# Reading a minibinder's interface with ribosomal protein S3

The target is 30S ribosomal protein S3 from Bifidobacterium, possibly a single domain of it. Its site combines helical surfaces with loops, including the C-terminal tail.

Target sequence: MSVEYWTAAQVSEYLGGRPSPAALAVMRTRGKGPRFVKLGAKIPGCRNDTRPVRYPVKEVVRWAMENGLQSQTIAA

Starting 70-residue minibinder: SRKEDLYIMVFKVQRAARNHRKKFSKKDLREIDSFFAKSKRLLKSKKGISDKDYKELSNFSKRMQAKAAQ

This is the structural model for those sequences.
């Protein structure tokens, strides 16, 4: 099976809306939250890294489990 | 892990039922509710998920996702 990825919006939806996509972006800059990747090659010397962010789905679920979070369906 | 897989299955079935409700009969919706109840019990348990349960839940999840995509 190939690796499945989610956007920040999909990660937020899985987690019940919080953290929001904006909160996920803040977490990324602080070195927190689920592991993520950036698509494509980094442009050397560029301060603004605009590459699209993608989250491996298994990493999101693992992070949620480790932090006592679960999908909205299980929590209810 | 199997629990990680099950969290993903539950999420995808939930999205399928929410976004494609018209694709599901009343019988389908009852089975989906049963799937959610069983999954919740297994995820809250400290026991591992048996081969039988994992296969059953995985097959059901695939069927519901496929029905939503029709």
């Amino acid at each position: 099976m190939s690796v499945e990825y989610w956007t920040a919006a999909q990660v937020s939806e899985y987690l019940g809306g919080r953290p929001s996509p904006a909160a996920l972006a803040v977490m990324r800059t602080r070195g927190k939250g689920p592991r993520f990747v950036k698509l494509g090659a980094k442009i050397p010397g560029c301060r603004n890294d605009t590459r699209p962010v993608r989250y491996p789905v298994k990493e999101v679920v693992r992070w949620a489990m480790e932090n006592g979070l679960q999908s909205q369906t299980i929590a209810a | 892990s199997r629990k990680e897989d099950l969290y993903i299955m539950v999420f995808k079935v939930q999205r399928a039922a929410r976004n494609h409700r018209k694709k599901f009969s009343k019988k389908d919706l009852r089975e989906i509710d049963s799937f959610f109840a069983k999954s919740k019990r297994l995820l809250k348990s400290k026991k591992g998920i048996s081969d039988k349960d994992y296969k059953e839940l995985s097959n059901f999840s695939k069927r519901m996702q496929a029905k939503a995509a029709q």

All structures and effects here are computed, and none is measured. Each step makes substitutions in the best binder so far, called the template.

## Step 1: Y7F and K12L

Could Y7F and K12L boost predicted binding?

Result: No, they likely reduce it greatly. In the template's first helix, Tyr7 rests on target Val61, Met65 and Ile74, while Lys12 pairs with target Glu4. The variant gives up a hydroxyl and a charge, and has no reliable pose.

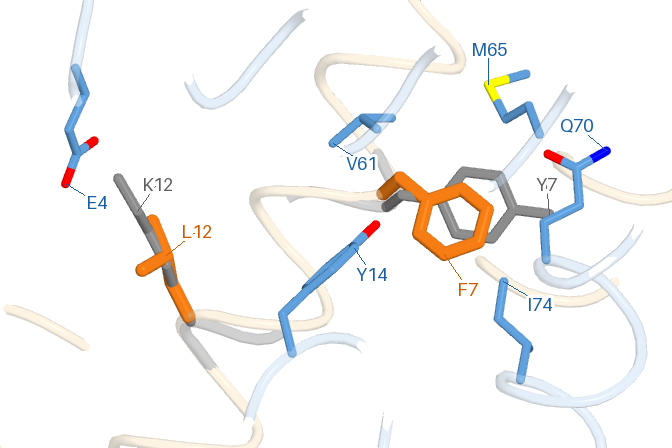
Y7F and K12L near target Glu4, Val61 and Met65, with old side chains gray, new ones orange and target residues blue. These views use one predicted model apiece and draw its polar contacts as dashes; only those that persist from model to model count as bonds in the text.

## Step 2: Y7R and V10I

Do Y7R and V10I reduce computed affinity?

Result: Yes, predicted affinity falls sharply, with no dependable pose. Arginine brings charge to a nonpolar patch, and isoleucine may crowd target Thr73 and Ile74, which binder Val10 touches.

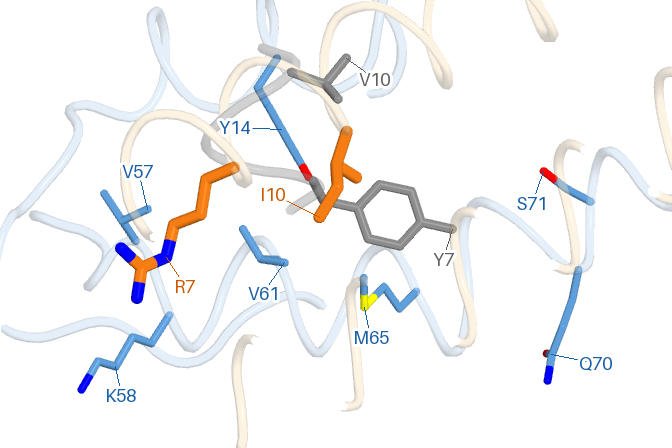
Y7R and V10I near target Tyr14, Val61 and Met65.

## Step 3: Y7I and K40P

Are Y7I and K40P tolerated?

Result: No, much of the predicted affinity is lost, and placement is uncertain. Binder Lys40 only grazes target Ile74 and Ala76, but proline could disrupt the second helix, obscuring isoleucine's effect.

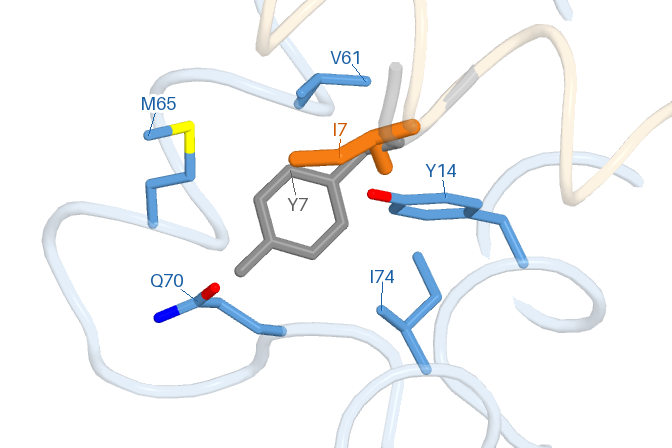
Y7I near target Val61, Met65 and Ile74.

## Step 4: E4S and F11E

Could E4S and F11E strengthen modelled binding?

Result: No, it likely weakens greatly, and no clear pose emerges. Serine cannot keep binder Glu4's salt bridge to target Arg62. Glutamate replaces a ring lying against target Trp6, Glu13 and Tyr14, and may repel Glu13.

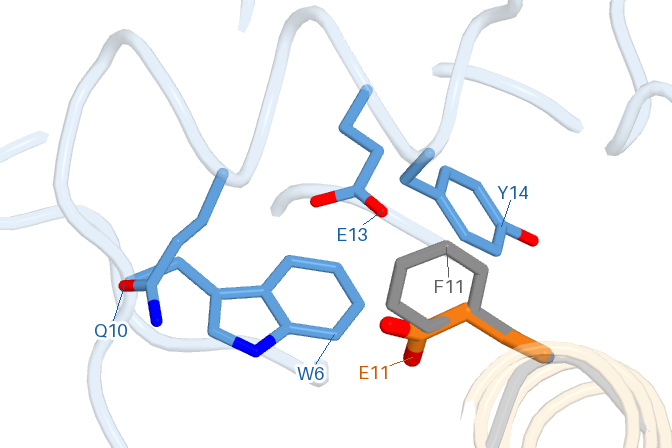
F11E, overlaid on the template's pose, near target Trp6, Glu13 and Tyr14.

## Step 5: Y7H and K12N

Do Y7H and K12N reduce predicted affinity?

Result: Yes, the modelled drop is large, and docking is unresolved. Histidine offers the nonpolar patch a smaller, polar ring, while neutral asparagine cannot form a salt bridge with target Glu4.

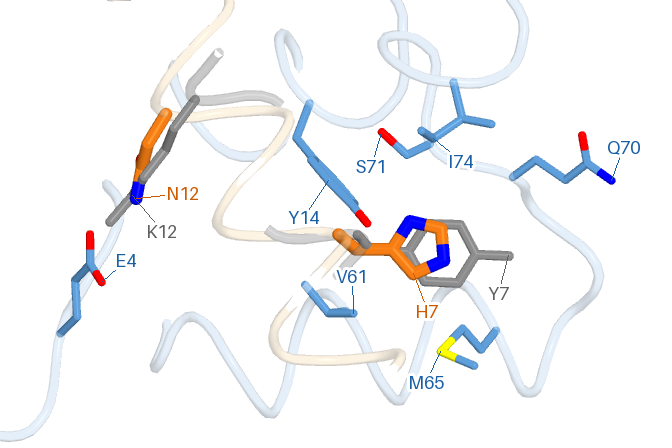
Y7H and K12N near target Glu4, Val61 and Met65.

## Step 6: D5S and Y7D

Can the binder tolerate D5S and Y7D?

Result: No, predicted affinity drops steeply, without a trustworthy pose. Binder Asp5's charge partnership with target Lys58 is removed, and burying aspartate beside target Val61 is probably costly.

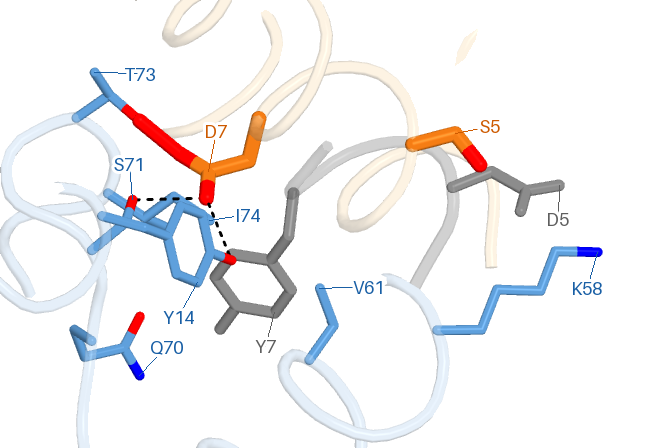
D5S and Y7D near target Lys58, Val61 and Ile74.

## Step 7: Y7M and F11L

Could Y7M and F11L boost predicted binding?

Result: Yes, they likely boost it greatly, and this becomes the template. Binder Met7 keeps tyrosine's partners and adds target Gln70 and Thr73. Binder Leu11 holds target Tyr14, trading Trp6 and Glu13 for Leu15 and Thr73.

The pose shifts, bringing binder Arg15 against target Tyr14, while binder Arg18 swaps its salt bridge with target Glu13 for a backbone hydrogen bond. Flexible nonpolar chains may fit better than the rings, though credit belongs to the pair.

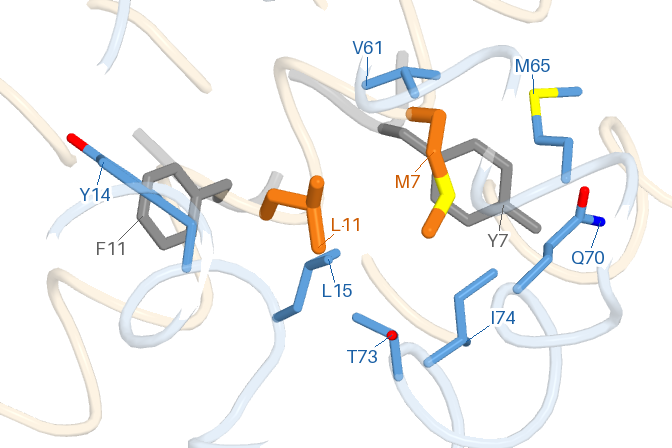
Y7M and F11L near target Tyr14, Leu15, Val61 and Met65.

## Step 8: L11F and R15T

Do L11F and R15T reduce modelled affinity?

Result: Yes, it seems to decrease greatly, leaving no credible pose. The ring returns to position 11, and short, neutral threonine cannot reproduce binder Arg15's salt bridge to target Glu13. Either could be responsible.

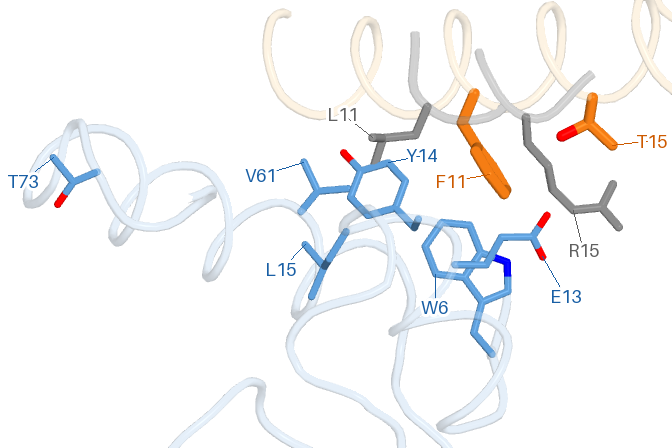
L11F and R15T near target Glu13, Tyr14 and Leu15.

## Step 9: L11D and K12R

Are L11D and K12R tolerated?

Result: No, the predicted loss is severe, and the pose is undetermined. Arginine preserves the charge facing target Glu4, so suspicion falls more on aspartate, which replaces nonpolar contact with target Tyr14 and Leu15.

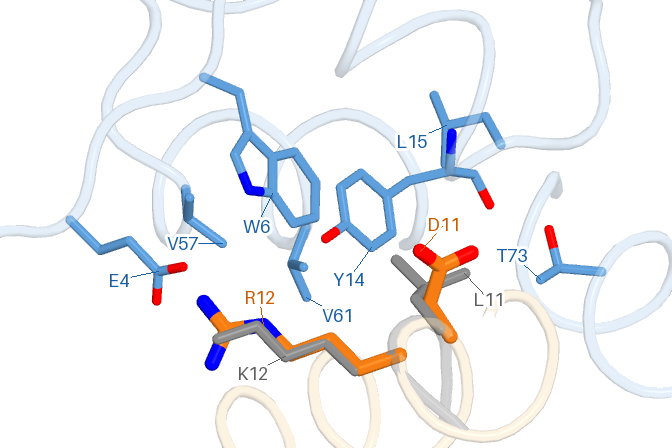
L11D and K12R, overlaid on the template's pose, near target Glu4, Tyr14 and Leu15.

## Step 10: M7W and I8Q

Could M7W and I8Q improve computed binding?

Result: No, it likely suffers badly, with no settled pose. Tryptophan may overfill methionine's space, while glutamine turns polar where binder Ile8 meets target Val57, Lys58 and Val61.

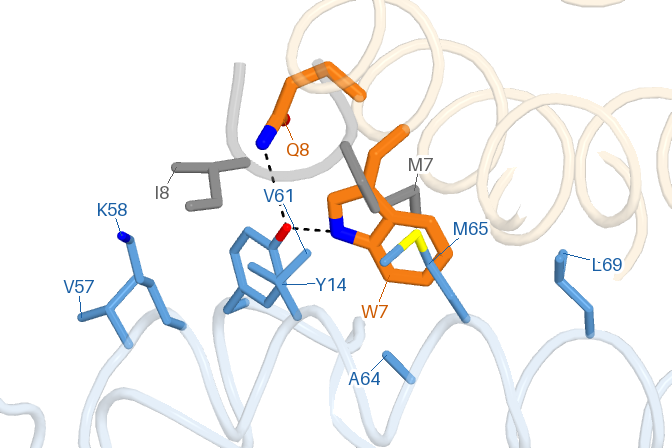
M7W and I8Q near target Val57, Val61 and Met65.

## Step 11: E4P and K40E

Do E4P and K40E lower the predicted affinity?

Result: Yes, it seems to decrease. Binder Pro4 touches target Arg62 but loses the salt bridge and contact with target Val61. Binder Glu40 lacks lysine's contact with target Ile74.

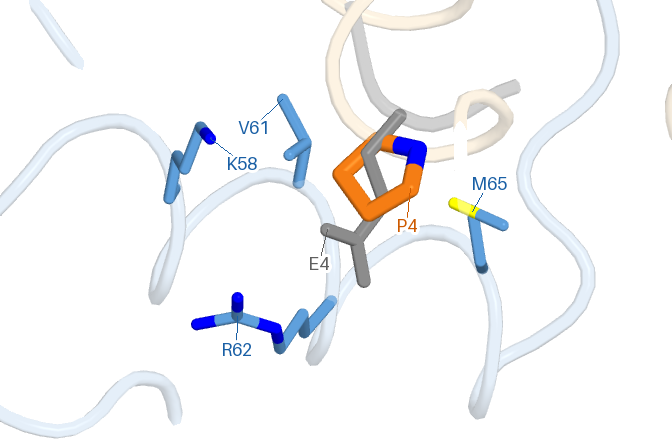
E4P near target Val61 and Arg62.

## Step 12: I8Y and L43R

Are I8Y and L43R tolerated?

Result: Yes, predicted affinity even improves, making this the template. Binder Tyr8 keeps target Val57 and Val61, trades Lys58 for Met1, and hydrogen-bonds to target Glu4. Binder Arg43 makes no lasting contact, whereas leucine touches target Ile74.

In the shifted pose, binder Lys12 and Gln14 gain hydrogen bonds to target Tyr14, and binder Asp5 releases target Lys58. Tyrosine, a nonpolar ring with a polar tip, is the likelier contributor, but is never tested alone.

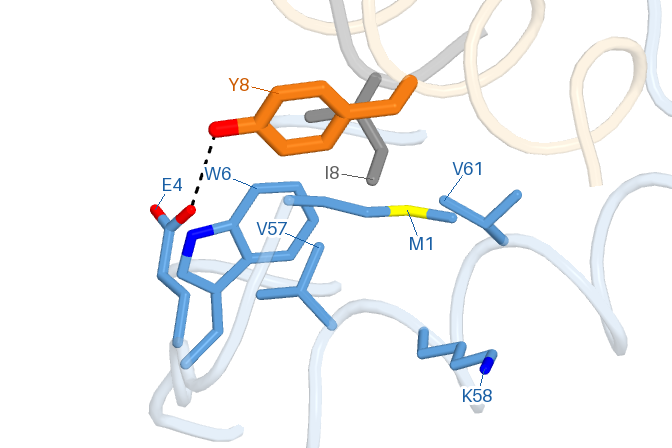
I8Y near target Met1, Glu4, Val57 and Val61.

## Step 13: E4L and D33L

Could E4L and D33L boost expected binding?

Result: No, they likely reduce it greatly, and placement is unreliable. Leucine can replace neither binder Glu4's salt bridge with target Arg62 nor binder Asp33's hydrogen bonds to the backbone of target Ile74 and Ala75.

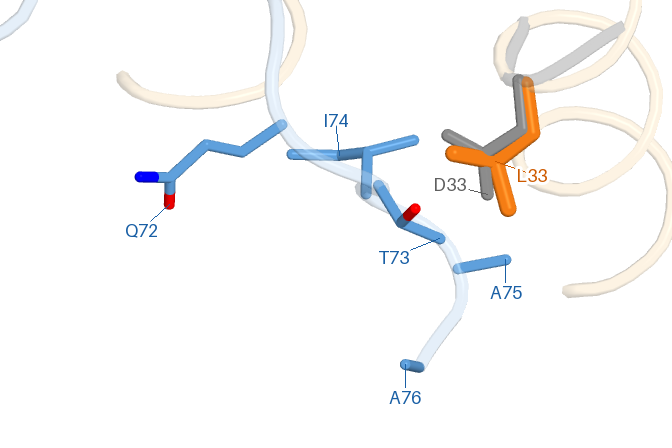
D33L, overlaid on the template's pose, near target Thr73, Ile74 and Ala75.

## Step 14: Y8V and D33K

Do Y8V and D33K reduce predicted affinity?

Result: Yes, computed affinity declines. Binder Val8 retains target Val57 and Val61 but misses Met1 and Glu4, and binder Lys33 has no stable hold on the tail. Binder Asp5 regains target Lys58, apparently too little compensation.

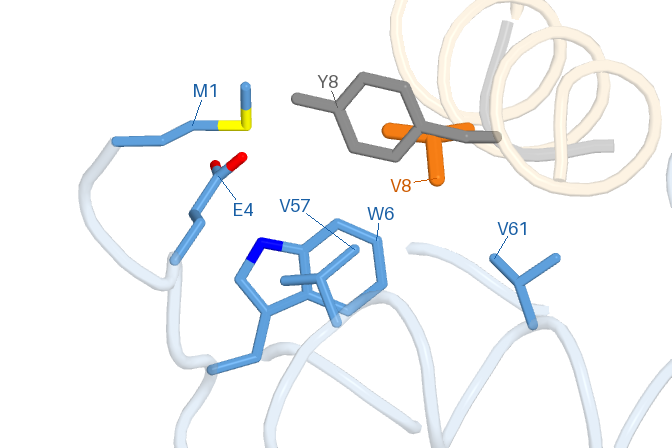
Y8V near target Met1, Glu4, Val57 and Val61.

## Step 15: D5E and K12H

Does the binder tolerate D5E and K12H?

Result: No, expected affinity plunges, without a convincing pose. Binder Asp5 only brushes target Met1, so histidine is the stronger suspect: shorter and mostly neutral, it poorly mimics lysine's bonds to target Glu4 and Tyr14.

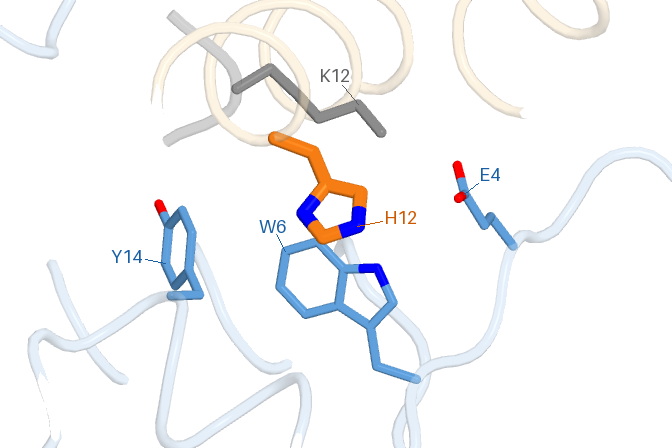
K12H near target Glu4, Trp6 and Tyr14.

## Step 16: Y8E and F36Q

Could Y8E and F36Q strengthen predicted binding?

Result: No, it likely weakens greatly. Binder Glu8 gains a salt bridge to target Lys58 but sits near the like-charged target Glu4. Binder Gln36 only skims the tail, losing phenylalanine's packing on target Ser71 and Ile74.

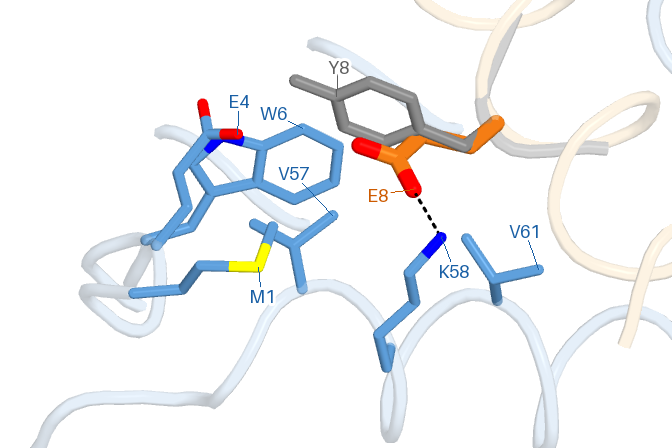
Y8E near target Glu4, Val57 and Lys58.

## Step 17: Y8I and Q14R

Do Y8I and Q14R lower the computed affinity?

Result: Yes, it seems to decrease. Binder Arg14 keeps glutamine's hydrogen bond to target Tyr14's backbone and adds one to Thr73's. However, binder Ile8 misses target Met1 and Glu4, and the shifted pose breaks binder Lys12's hydrogen bond to target Tyr14.

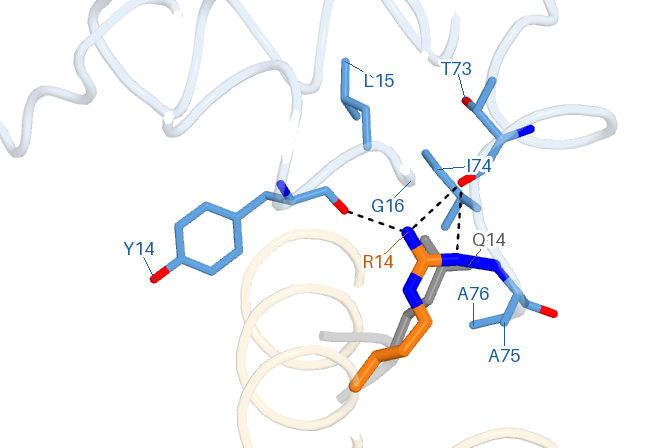
Q14R near target Tyr14, Thr73 and Ala75.

## Step 18: Y8F and K12I

Are Y8F and K12I tolerated?

Result: No, predicted affinity falls heavily, and no firm pose remains. Together they remove the hydroxyl and the positive charge that both engage target Glu4, which plausibly explains the loss.

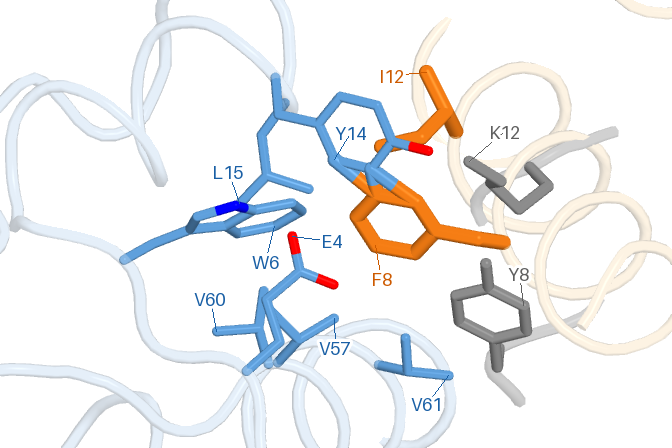
Y8F and K12I near target Glu4, Tyr14 and Val57.

## The final design

The best design comes from step 12 and carries Y7M, I8Y, F11L and L43R. Its modelled interface is confident, and it is predicted to bind far better than the start.

Final sequence: SRKEDLMYMVLKVQRAARNHRKKFSKKDLREIDSFFAKSKRLRKSKKGISDKDYKELSNFSKRMQAKAAQ

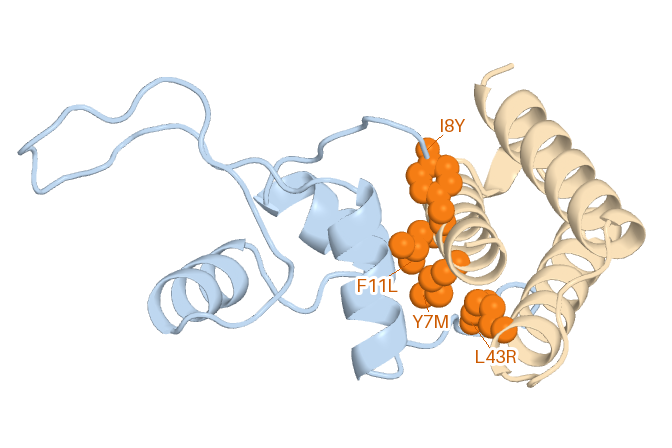
The final complex, with the target pale blue, the binder pale orange and substituted side chains as orange spheres.

## What this target wants

The predictions favor a flexible nonpolar center on the binder's first helix: Met7 against target Val61 and Met65, and Leu11 against target Trp6, Tyr14 and Leu15. Beside them, binder Tyr8 covers target Val57 and Val61 while reaching target Glu4.

Around this center they favor complementary charges: binder Glu4 with target Arg62, binder Lys12 with target Glu4, and binder Arg15 with target Glu13. On the second helix, Asp33 bonds to the target tail's backbone and Phe36 packs against target Ile74.

Because substitutions come in pairs, individual preferences remain inferences. Still, the predictions argue against acidic residues at binder positions 7, 8 and 11, proline in the helices, and giving up the salt bridges at 4, 12 and 15 or the hold on the tail.